# Mutating a minibinder against a Vibrio ABC-type transport auxiliary lipoprotein

A lone tyrosine is the only aromatic residue at this site on the Vibrio ABC-type transport auxiliary lipoprotein component domain-containing protein. It sits on an acid-rich helix, with strands and loops nearby.

Target sequence: MRKLFISLVMSVGLLGCATPTDGTNSYLLPESTMNKPIFKVKTRVELPDYLDTIGIAYRKSENELVSARKHVWAENLEGLLEERINSSNAKESADKELTITFEQFNGSYTGNAEVKGTWVLMGKGDTEISRSTFDIKVPLKADGYEALVQALGEGLDEALLYIQTEVR

Starting minibinder, 64 residues: SHARERFITESRVYFRVLRHIRPDDAELNAGYARFLNAEELTDEELQAIYDLLMEKVAEVLARR

The predicted pose of the binder on its target:
Amino acid sequence: MRKLFISLVMSVGLLGCATPTDGTNSYLLPESTMNKPIFKVKTRVELPDYLDTIGIAYRKSENELVSARKHVWAENLEGLLEERINSSNAKESADKELTITFEQFNGSYTGNAEVKGTWVLMGKGDTEISRSTFDIKVPLKADGYEALVQALGEGLDEALLYIQTEVR
Amino acid sequence: SHARERFITESRVYFRVLRHIRPDDAELNAGYARFLNAEELTDEELQAIYDLLMEKVAEVLARR
């Protein structure tokens, strides 16, 4: 009887929402795959207009984005992302602030979740310390929005780990 | 769906990032080669791979 040495308090994913007869499925971000805080800097999230809506975004072709009508984030996406990113941070300093501006946070006709954007680290007195980009693609493991949400969560965790290695 | 599957998923995320950052790390690449057969690994072998990943993450985050 070998027990995993990693003590992980895991919430089983979202309780399966009842399928209301005229209803909409609501989604939270999956719990992080990371056990520990990755960031020690207060982080702000910025979203483009097409992500500033509750419908889960999907790229239907090279140039067409749509927002799902029956599959939505349970809360404002900006808030979900900020809570996810900041909830496990131990604050190290009030002198620095990280801004992550997403360009993509969507499913794709290519069968991937797409997580893309830019980050900027600011210091005291509006001084820019550094910036860079991220462009992550995660294949969906199955059809449907549950698989998309899982892939988006994985892509977010990958992006955040990558940013953490670059932020000083 | 099970704790083992989540553990493998977490490890995959670490490998994708770390192999991008350190493409020539022989220890990391050897660990990845073993990880490709994750379904056939014992829990002890998976834990050893995870311990390697955590060591590499610590190295990357602690670098000067």

All structures and outcomes here were computed, and none was measured. Each mutant was built on the best design so far, the current lead, and compared with it.

## Val57 to Tyr

Val57 lay in the binder's helix 3. The starting design had no reliable modelled pose, so no contacts could be assigned to it.

Predicted binding was greatly improved, and this mutant became the current lead. Tyr57 packed against the target's Leu161, Gln164 and Thr165, with hydrogen bonds to Gln164 and the Leu161 backbone. The large ring probably anchored the binder by covering surface that valine could not reach.

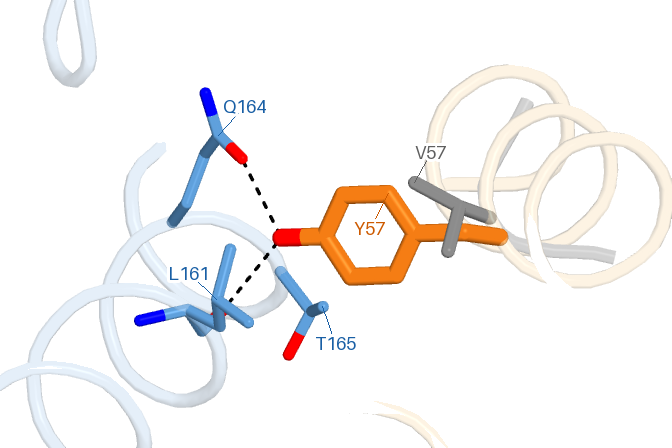
Val57 to Tyr beside target Leu161, Gln164 and Thr165, with the old side chain gray, the new one orange and target residues blue. Here and below, any dashes link polar atoms that lie close in one sampled model; only those that persist from model to model count as bonds in the text.

## Val13 to Asn, His20 to Lys

In helix 1, Val13 rested on the target's Glu154, Asp157 and Glu158, and His20 on its Tyr162.

The mutant scored below the current lead. Lys20 formed a salt bridge with Glu158, but Asn13 only grazed the target. Lost packing at position 13 was a plausible cause, since even acidic side chains have nonpolar stems for a valine to lean on.

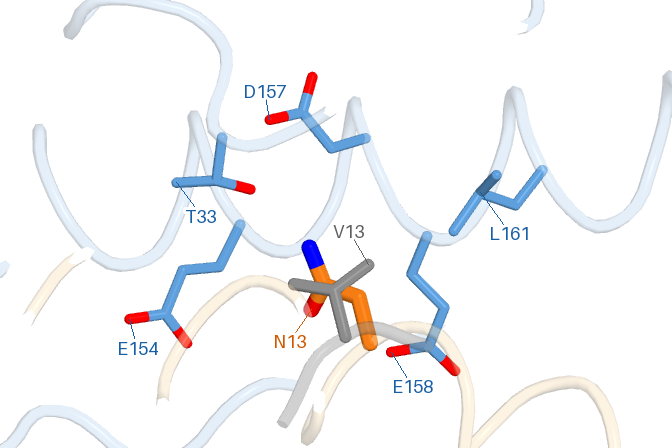
Val13 to Asn, with target Thr33, Glu154, Asp157, Glu158 and Leu161.

## Glu10 to Lys, Val60 to Pro

Glu10 in helix 1 lay against the target's loop residue Thr33, while Val60 in helix 3 touched its Thr165.

This was a much poorer predicted binder. The pose shifted: Lys10 still met Thr33, but Pro60 hardly reached Thr165, and Tyr57 lost its hold on Leu161. Proline lacks the backbone NH that a helix needs, making it the likelier culprit.

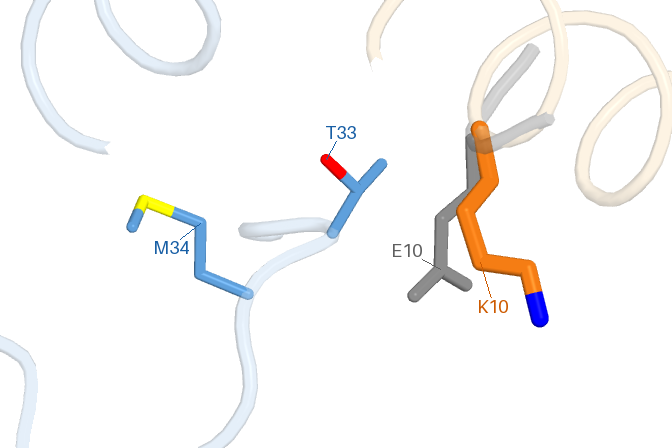
Glu10 to Lys, with target Thr33 and Met34.

## Val13 to His, Ile21 to Phe

Val13 sat on the three acidic target residues, and Ile21, further along helix 1, contacted Tyr162 and Thr165.

Predicted binding was reduced. His13 hydrogen-bonded to the target's Thr33 and Glu158, and Phe21 extended its packing to Glu166. However, the binder's Arg12 lost its salt bridge to Glu154, and its Val17 came off Glu158. Either larger side chain may have unseated the helix.

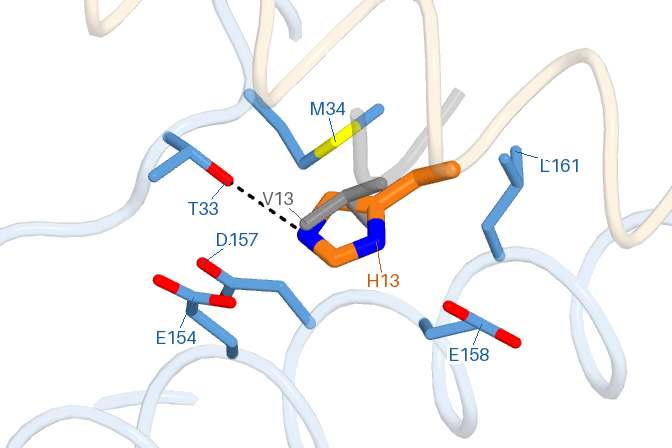
Val13 to His, with target Thr33, Met34, Glu154, Asp157, Glu158 and Leu161.

## Glu10 to Gln, His20 to Lys

Glu10 packed against the target's Thr33 without a hydrogen bond, and His20 leaned on Tyr162.

The pair scored far above the current lead and replaced it. Gln10 kept the packing and added a hydrogen bond to the Thr33 backbone, while Lys20 formed a salt bridge with Glu158. Glutamine can donate a hydrogen bond where charged glutamate cannot, and lysine complements an acidic helix, so either could have helped.

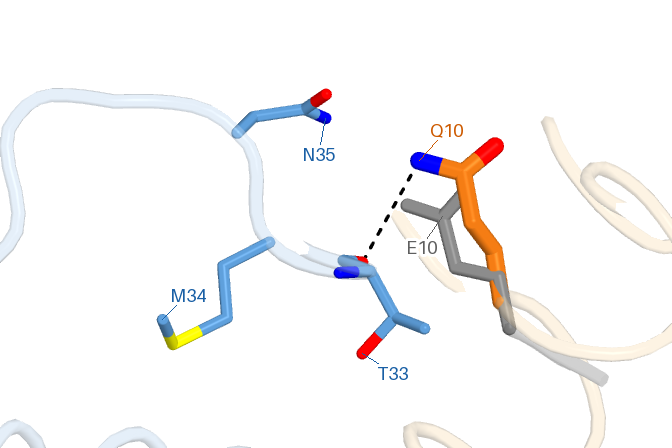
Glu10 to Gln, with target Thr33, Met34 and Asn35.

## Ile21 to Ala, Asp43 to Leu

Ile21 bridged the target's Tyr162 and Thr165. Asp43, in helix 3, had no lasting contact with the target.

Predicted binding fell sharply. Neither new residue touched the target consistently. Alanine was probably too short to cover the tyrosine, although an effect of Leu43 on the binder's fold could not be excluded.

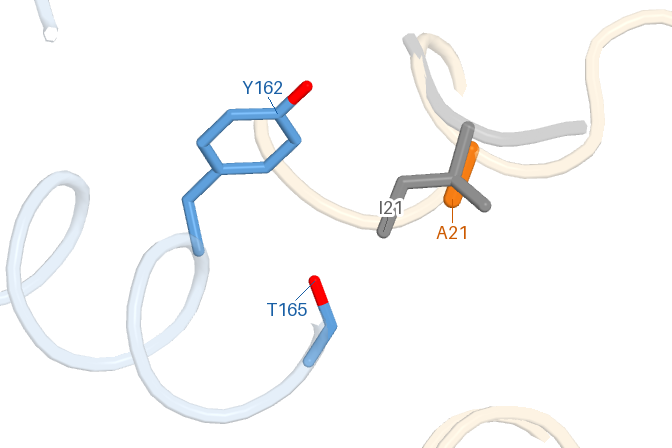
Ile21 to Ala, with target Tyr162 and Thr165.

## His2 to Tyr

His2, at the start of helix 1, only brushed the target's Glu31.

Predicted binding was essentially unchanged, and the mutation was not kept. Tyr2 did hydrogen-bond to Glu31, but a bond at the rim of an interface competes with water and may add little.

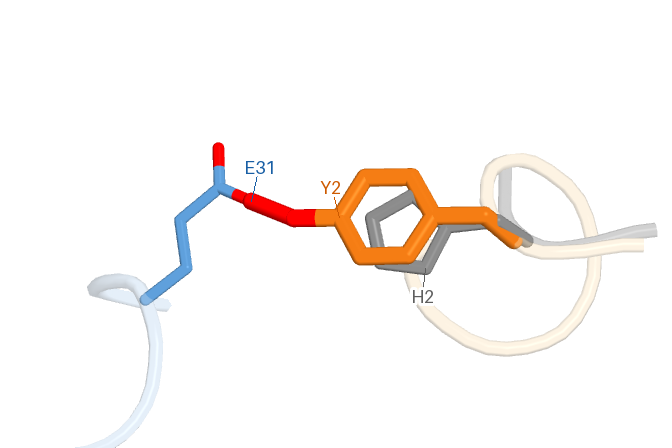
His2 to Tyr, with target Glu31.

## Tyr57 to Trp, Arg64 to Lys

Tyr57 packed and hydrogen-bonded around the target's Leu161, Gln164 and Thr165. The binder's terminal Arg64 lay on Thr165 and Glu166, with hydrogen bonds to the Thr165 backbone and, through its own backbone, to Arg168.

The mutant scored about level with the current lead, which stayed. Trp57 covered Leu161 and Thr165 without tyrosine's hydrogen bonds, and Lys64 retained the Thr165 packing and the Arg168 bond. This suggested that aromatic bulk mattered more at position 57 than the hydroxyl.

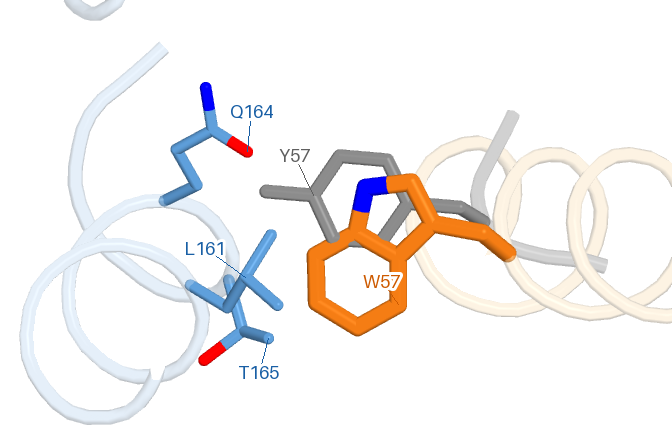
Tyr57 to Trp, with target Leu161, Gln164 and Thr165.

## Arg6 to Phe, Ser11 to Gln

Both sat in helix 1. Arg6 packed against the target's Glu31 and formed a salt bridge with it, whereas Ser11 made no persistent contact.

This was a better predicted binder and became the current lead. Phe6 spread across Glu31, Ser32 and Thr33, while Gln11 stayed off the target. Broader loop coverage may have outweighed the lost salt bridge, though glutamine could also have steadied the helix.

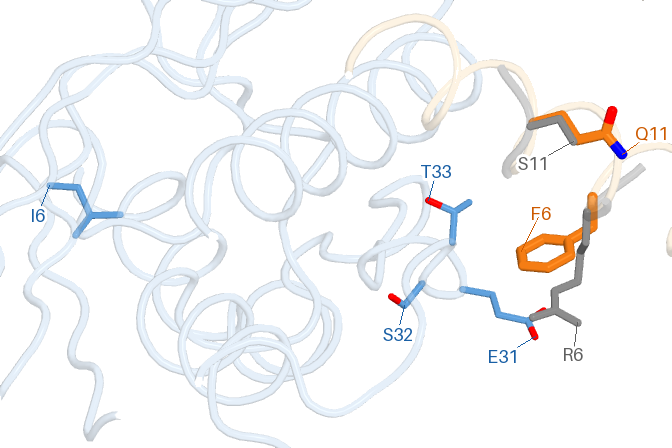
Arg6 to Phe and Ser11 to Gln, with target Glu31, Ser32 and Thr33.

## Phe6 to Leu, Arg16 to Tyr

Phe6 covered the target's Glu31 to Thr33. Arg16, in helix 1, hydrogen-bonded to the backbone of the strand residue Lys137 and both packed and paired with Glu158.

The mutant was far inferior by the score. Leu6 reached only Glu31, and Tyr16 lay on Ile136 and Glu158 without arginine's polar bonds. The binder's Tyr14 and Tyr57 also lost their hydrogen bonds to the backbones of Asn35 and Leu161, respectively. Either mutation could have been responsible.

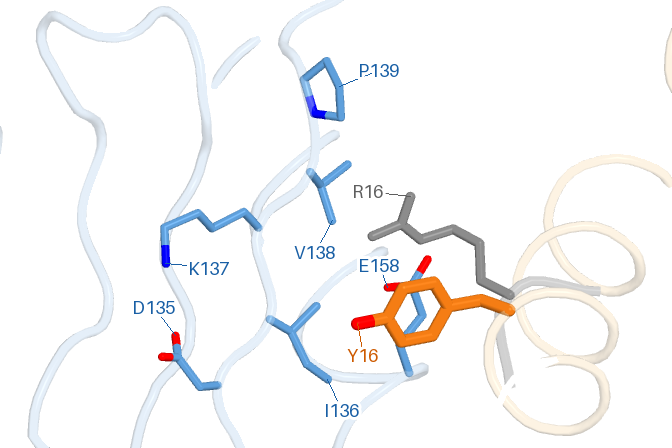
Arg16 to Tyr, with target Ile136, Lys137, Val138, Pro139 and Glu158.

## Gln10 to Glu

Gln10 rested on the target's Thr33 and hydrogen-bonded to its backbone.

Restoring the original residue reduced predicted binding. Glu10 kept the packing but lost the bond. With almost the same shape in both, the difference probably came from losing a donor or adding negative charge near an acidic site. Gln10 had therefore likely contributed to the earlier gain with Lys20.

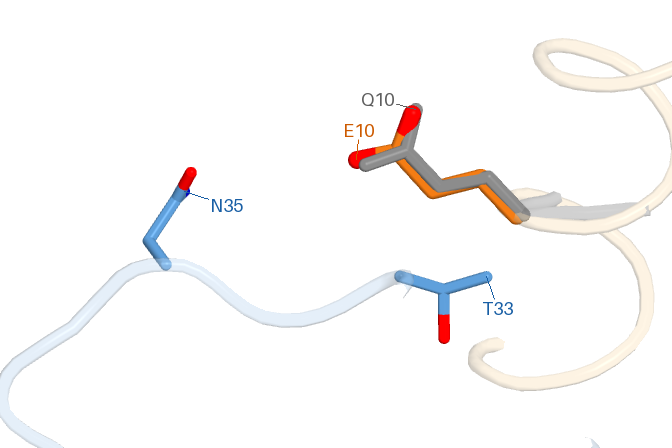
Gln10 to Glu, with target Thr33 and Asn35.

## Gln10 to Leu, Leu61 to Ala

Gln10 held the Thr33 backbone, and Leu61 in helix 3 packed against the target's Gln164 and Thr165.

The mutant scored far below the current lead. Leu10 offered only packing, and Ala61 left both partners, merely skimming Arg168. Hydrogen bonds from the binder's Tyr14, Tyr57 and Arg64 disappeared too. Both ends of the interface seemed to loosen, with neither mutation separable from the other.

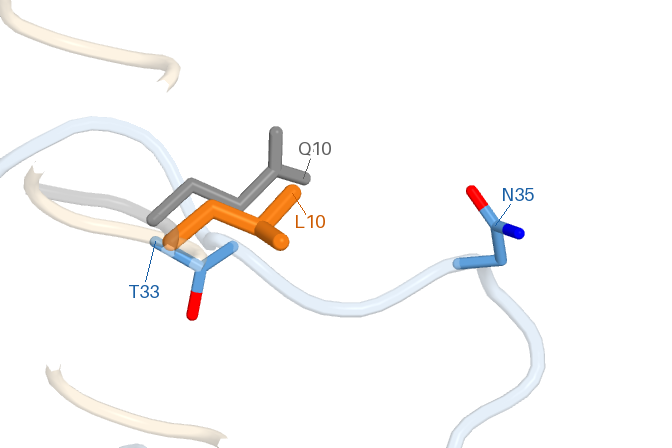
Gln10 to Leu, with target Thr33 and Asn35.

## Val13 to Ala, Val17 to Ile

Val13 contacted the target's Glu154, Asp157 and Glu158. One turn along, Val17 sat on Glu158, Leu161 and Tyr162.

Predicted binding was strongly reduced. Ile17 kept the same partners, but Ala13 touched only Met34 and Glu158. The binder also lost its Arg12 salt bridge and its Tyr14 hydrogen bond. Shrinking one residue while enlarging its neighbor may have tilted helix 1.

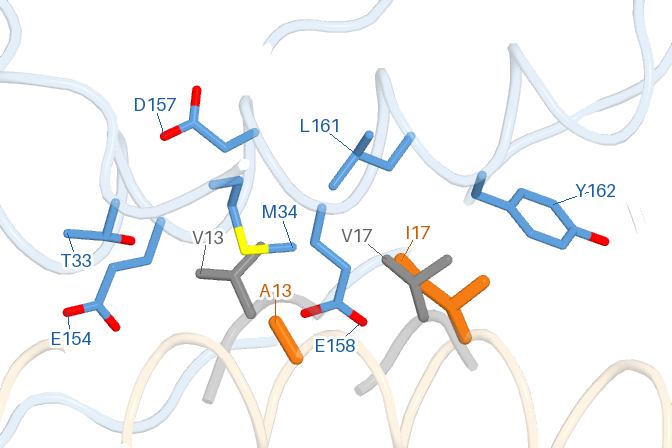
Val13 to Ala and Val17 to Ile, with target Met34, Glu154, Asp157, Glu158, Leu161 and Tyr162.

## Leu61 to His

Leu61 lay against Gln164 and Thr165 at the end of the target helix.

This single mutation gave a much poorer predicted binder. His61 made only glancing contact with those residues and Arg168, and Tyr14 and Tyr57 lost their bonds to the target backbone. Like alanine, the flat, polar ring apparently could not replace leucine's nonpolar packing.

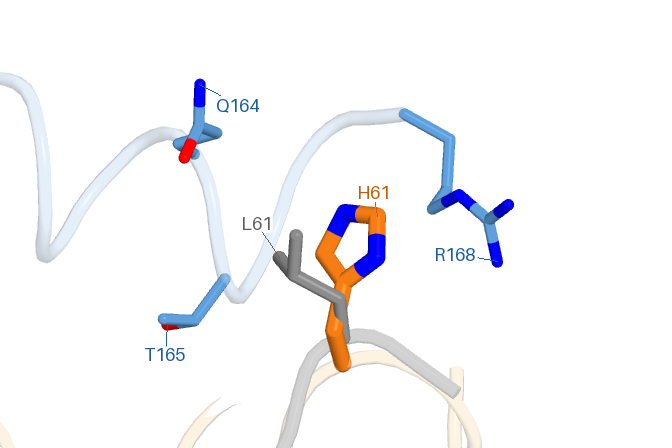
Leu61 to His, with target Gln164, Thr165 and Arg168.

## Arg16 to Ala, Arg64 to Ser

Arg16 linked the target's Lys137 backbone and Glu158. In this lead, Arg64 packed on Thr165 and Arg168 and hydrogen-bonded to the Gln164 and Val167 backbones.

The mutant was inferior by the score. Ala16 retained only packing on Glu158. Ser64 bonded to the Thr165 backbone and kept the main-chain bond to Arg168, but lost the packing. Both arginines had probably been useful for their reach and hydrogen bonds, though their shares were unresolved.

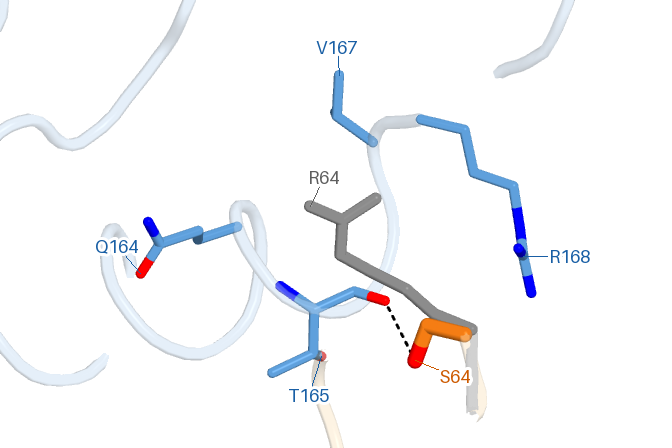
Arg64 to Ser, with target Gln164, Thr165, Val167 and Arg168.

## Gln10 to Lys

Gln10 provided packing and a backbone hydrogen bond at the target's Thr33.

Predicted binding held about steady, so Gln10 stayed. Lys10 packed on Thr33 and hydrogen-bonded to Asn35 instead. One donor apparently substituted for another, which also pointed to proline as the problem in the earlier Lys10 and Pro60 mutant.

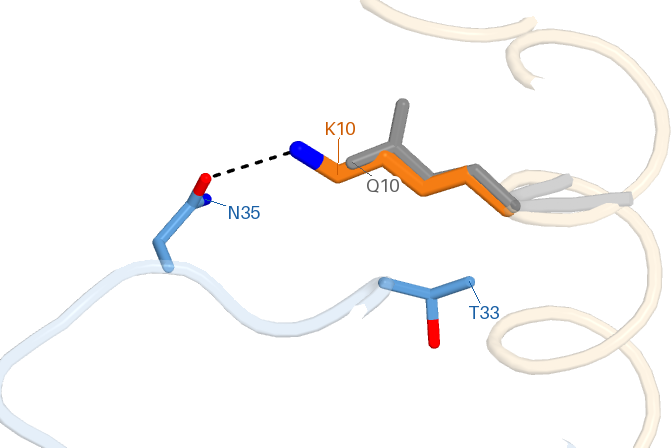
Gln10 to Lys, with target Thr33 and Asn35.

## Gln10 to Phe

Gln10 again started out packed against the target's Thr33 and bonded to its backbone.

The mutant scored far lower. Phe10 touched Thr33 but made no hydrogen bond, and the binder's Tyr14 and Arg64 lost their bonds to Asn35 and Arg168, respectively. A rigid ring with no donor probably fitted this polar stretch of loop poorly.

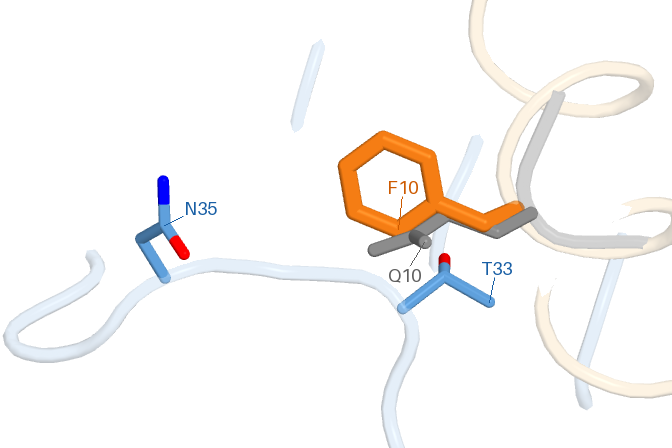
Gln10 to Phe, with target Thr33 and Asn35.

## What the predictions favor

The best design carried Phe6, Gln10, Gln11, Lys20 and Tyr57. It scored far above the start and had a confidently predicted interface.

Its sequence: SHAREFFITQQRVYFRVLRKIRPDDAELNAGYARFLNAEELTDEELQAIYDLLMEKYAEVLARR

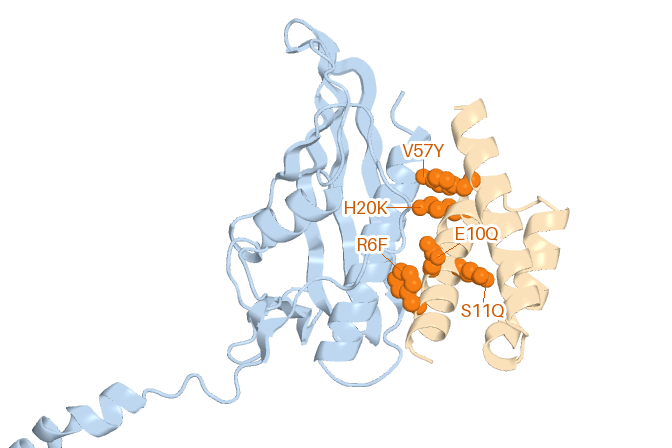
The whole final complex, with the target pale blue, the binder pale orange and side chains that differ from the start as orange spheres.

The predictions favored nonpolar cover over the target's Leu161, Tyr162, Gln164 and Thr165. That meant a large aromatic at binder position 57 and leucine at 61, supported by Val17, Ile21 and Val60. At position 13, valine against the acidic stems fared better than any mutant carrying Asn, His or Ala, though each had a second mutation.

Around this core, the favored design placed Arg12 and Arg16 against the target's Glu154 and Glu158, and Arg64 at the helix end. Lys20 finished on Tyr162, so its salt bridge was not a constant feature. At the target's loop, the predictions favored a flexible hydrogen-bond donor, Gln or Lys, at position 10, with Tyr14 reaching Asn35 and probably an aromatic at 6.

The clearest things to avoid were Glu or Phe at position 10 and His at 61. Paired mutations also argued against proline at 60, alanine at 21 or 61, and giving up Arg16.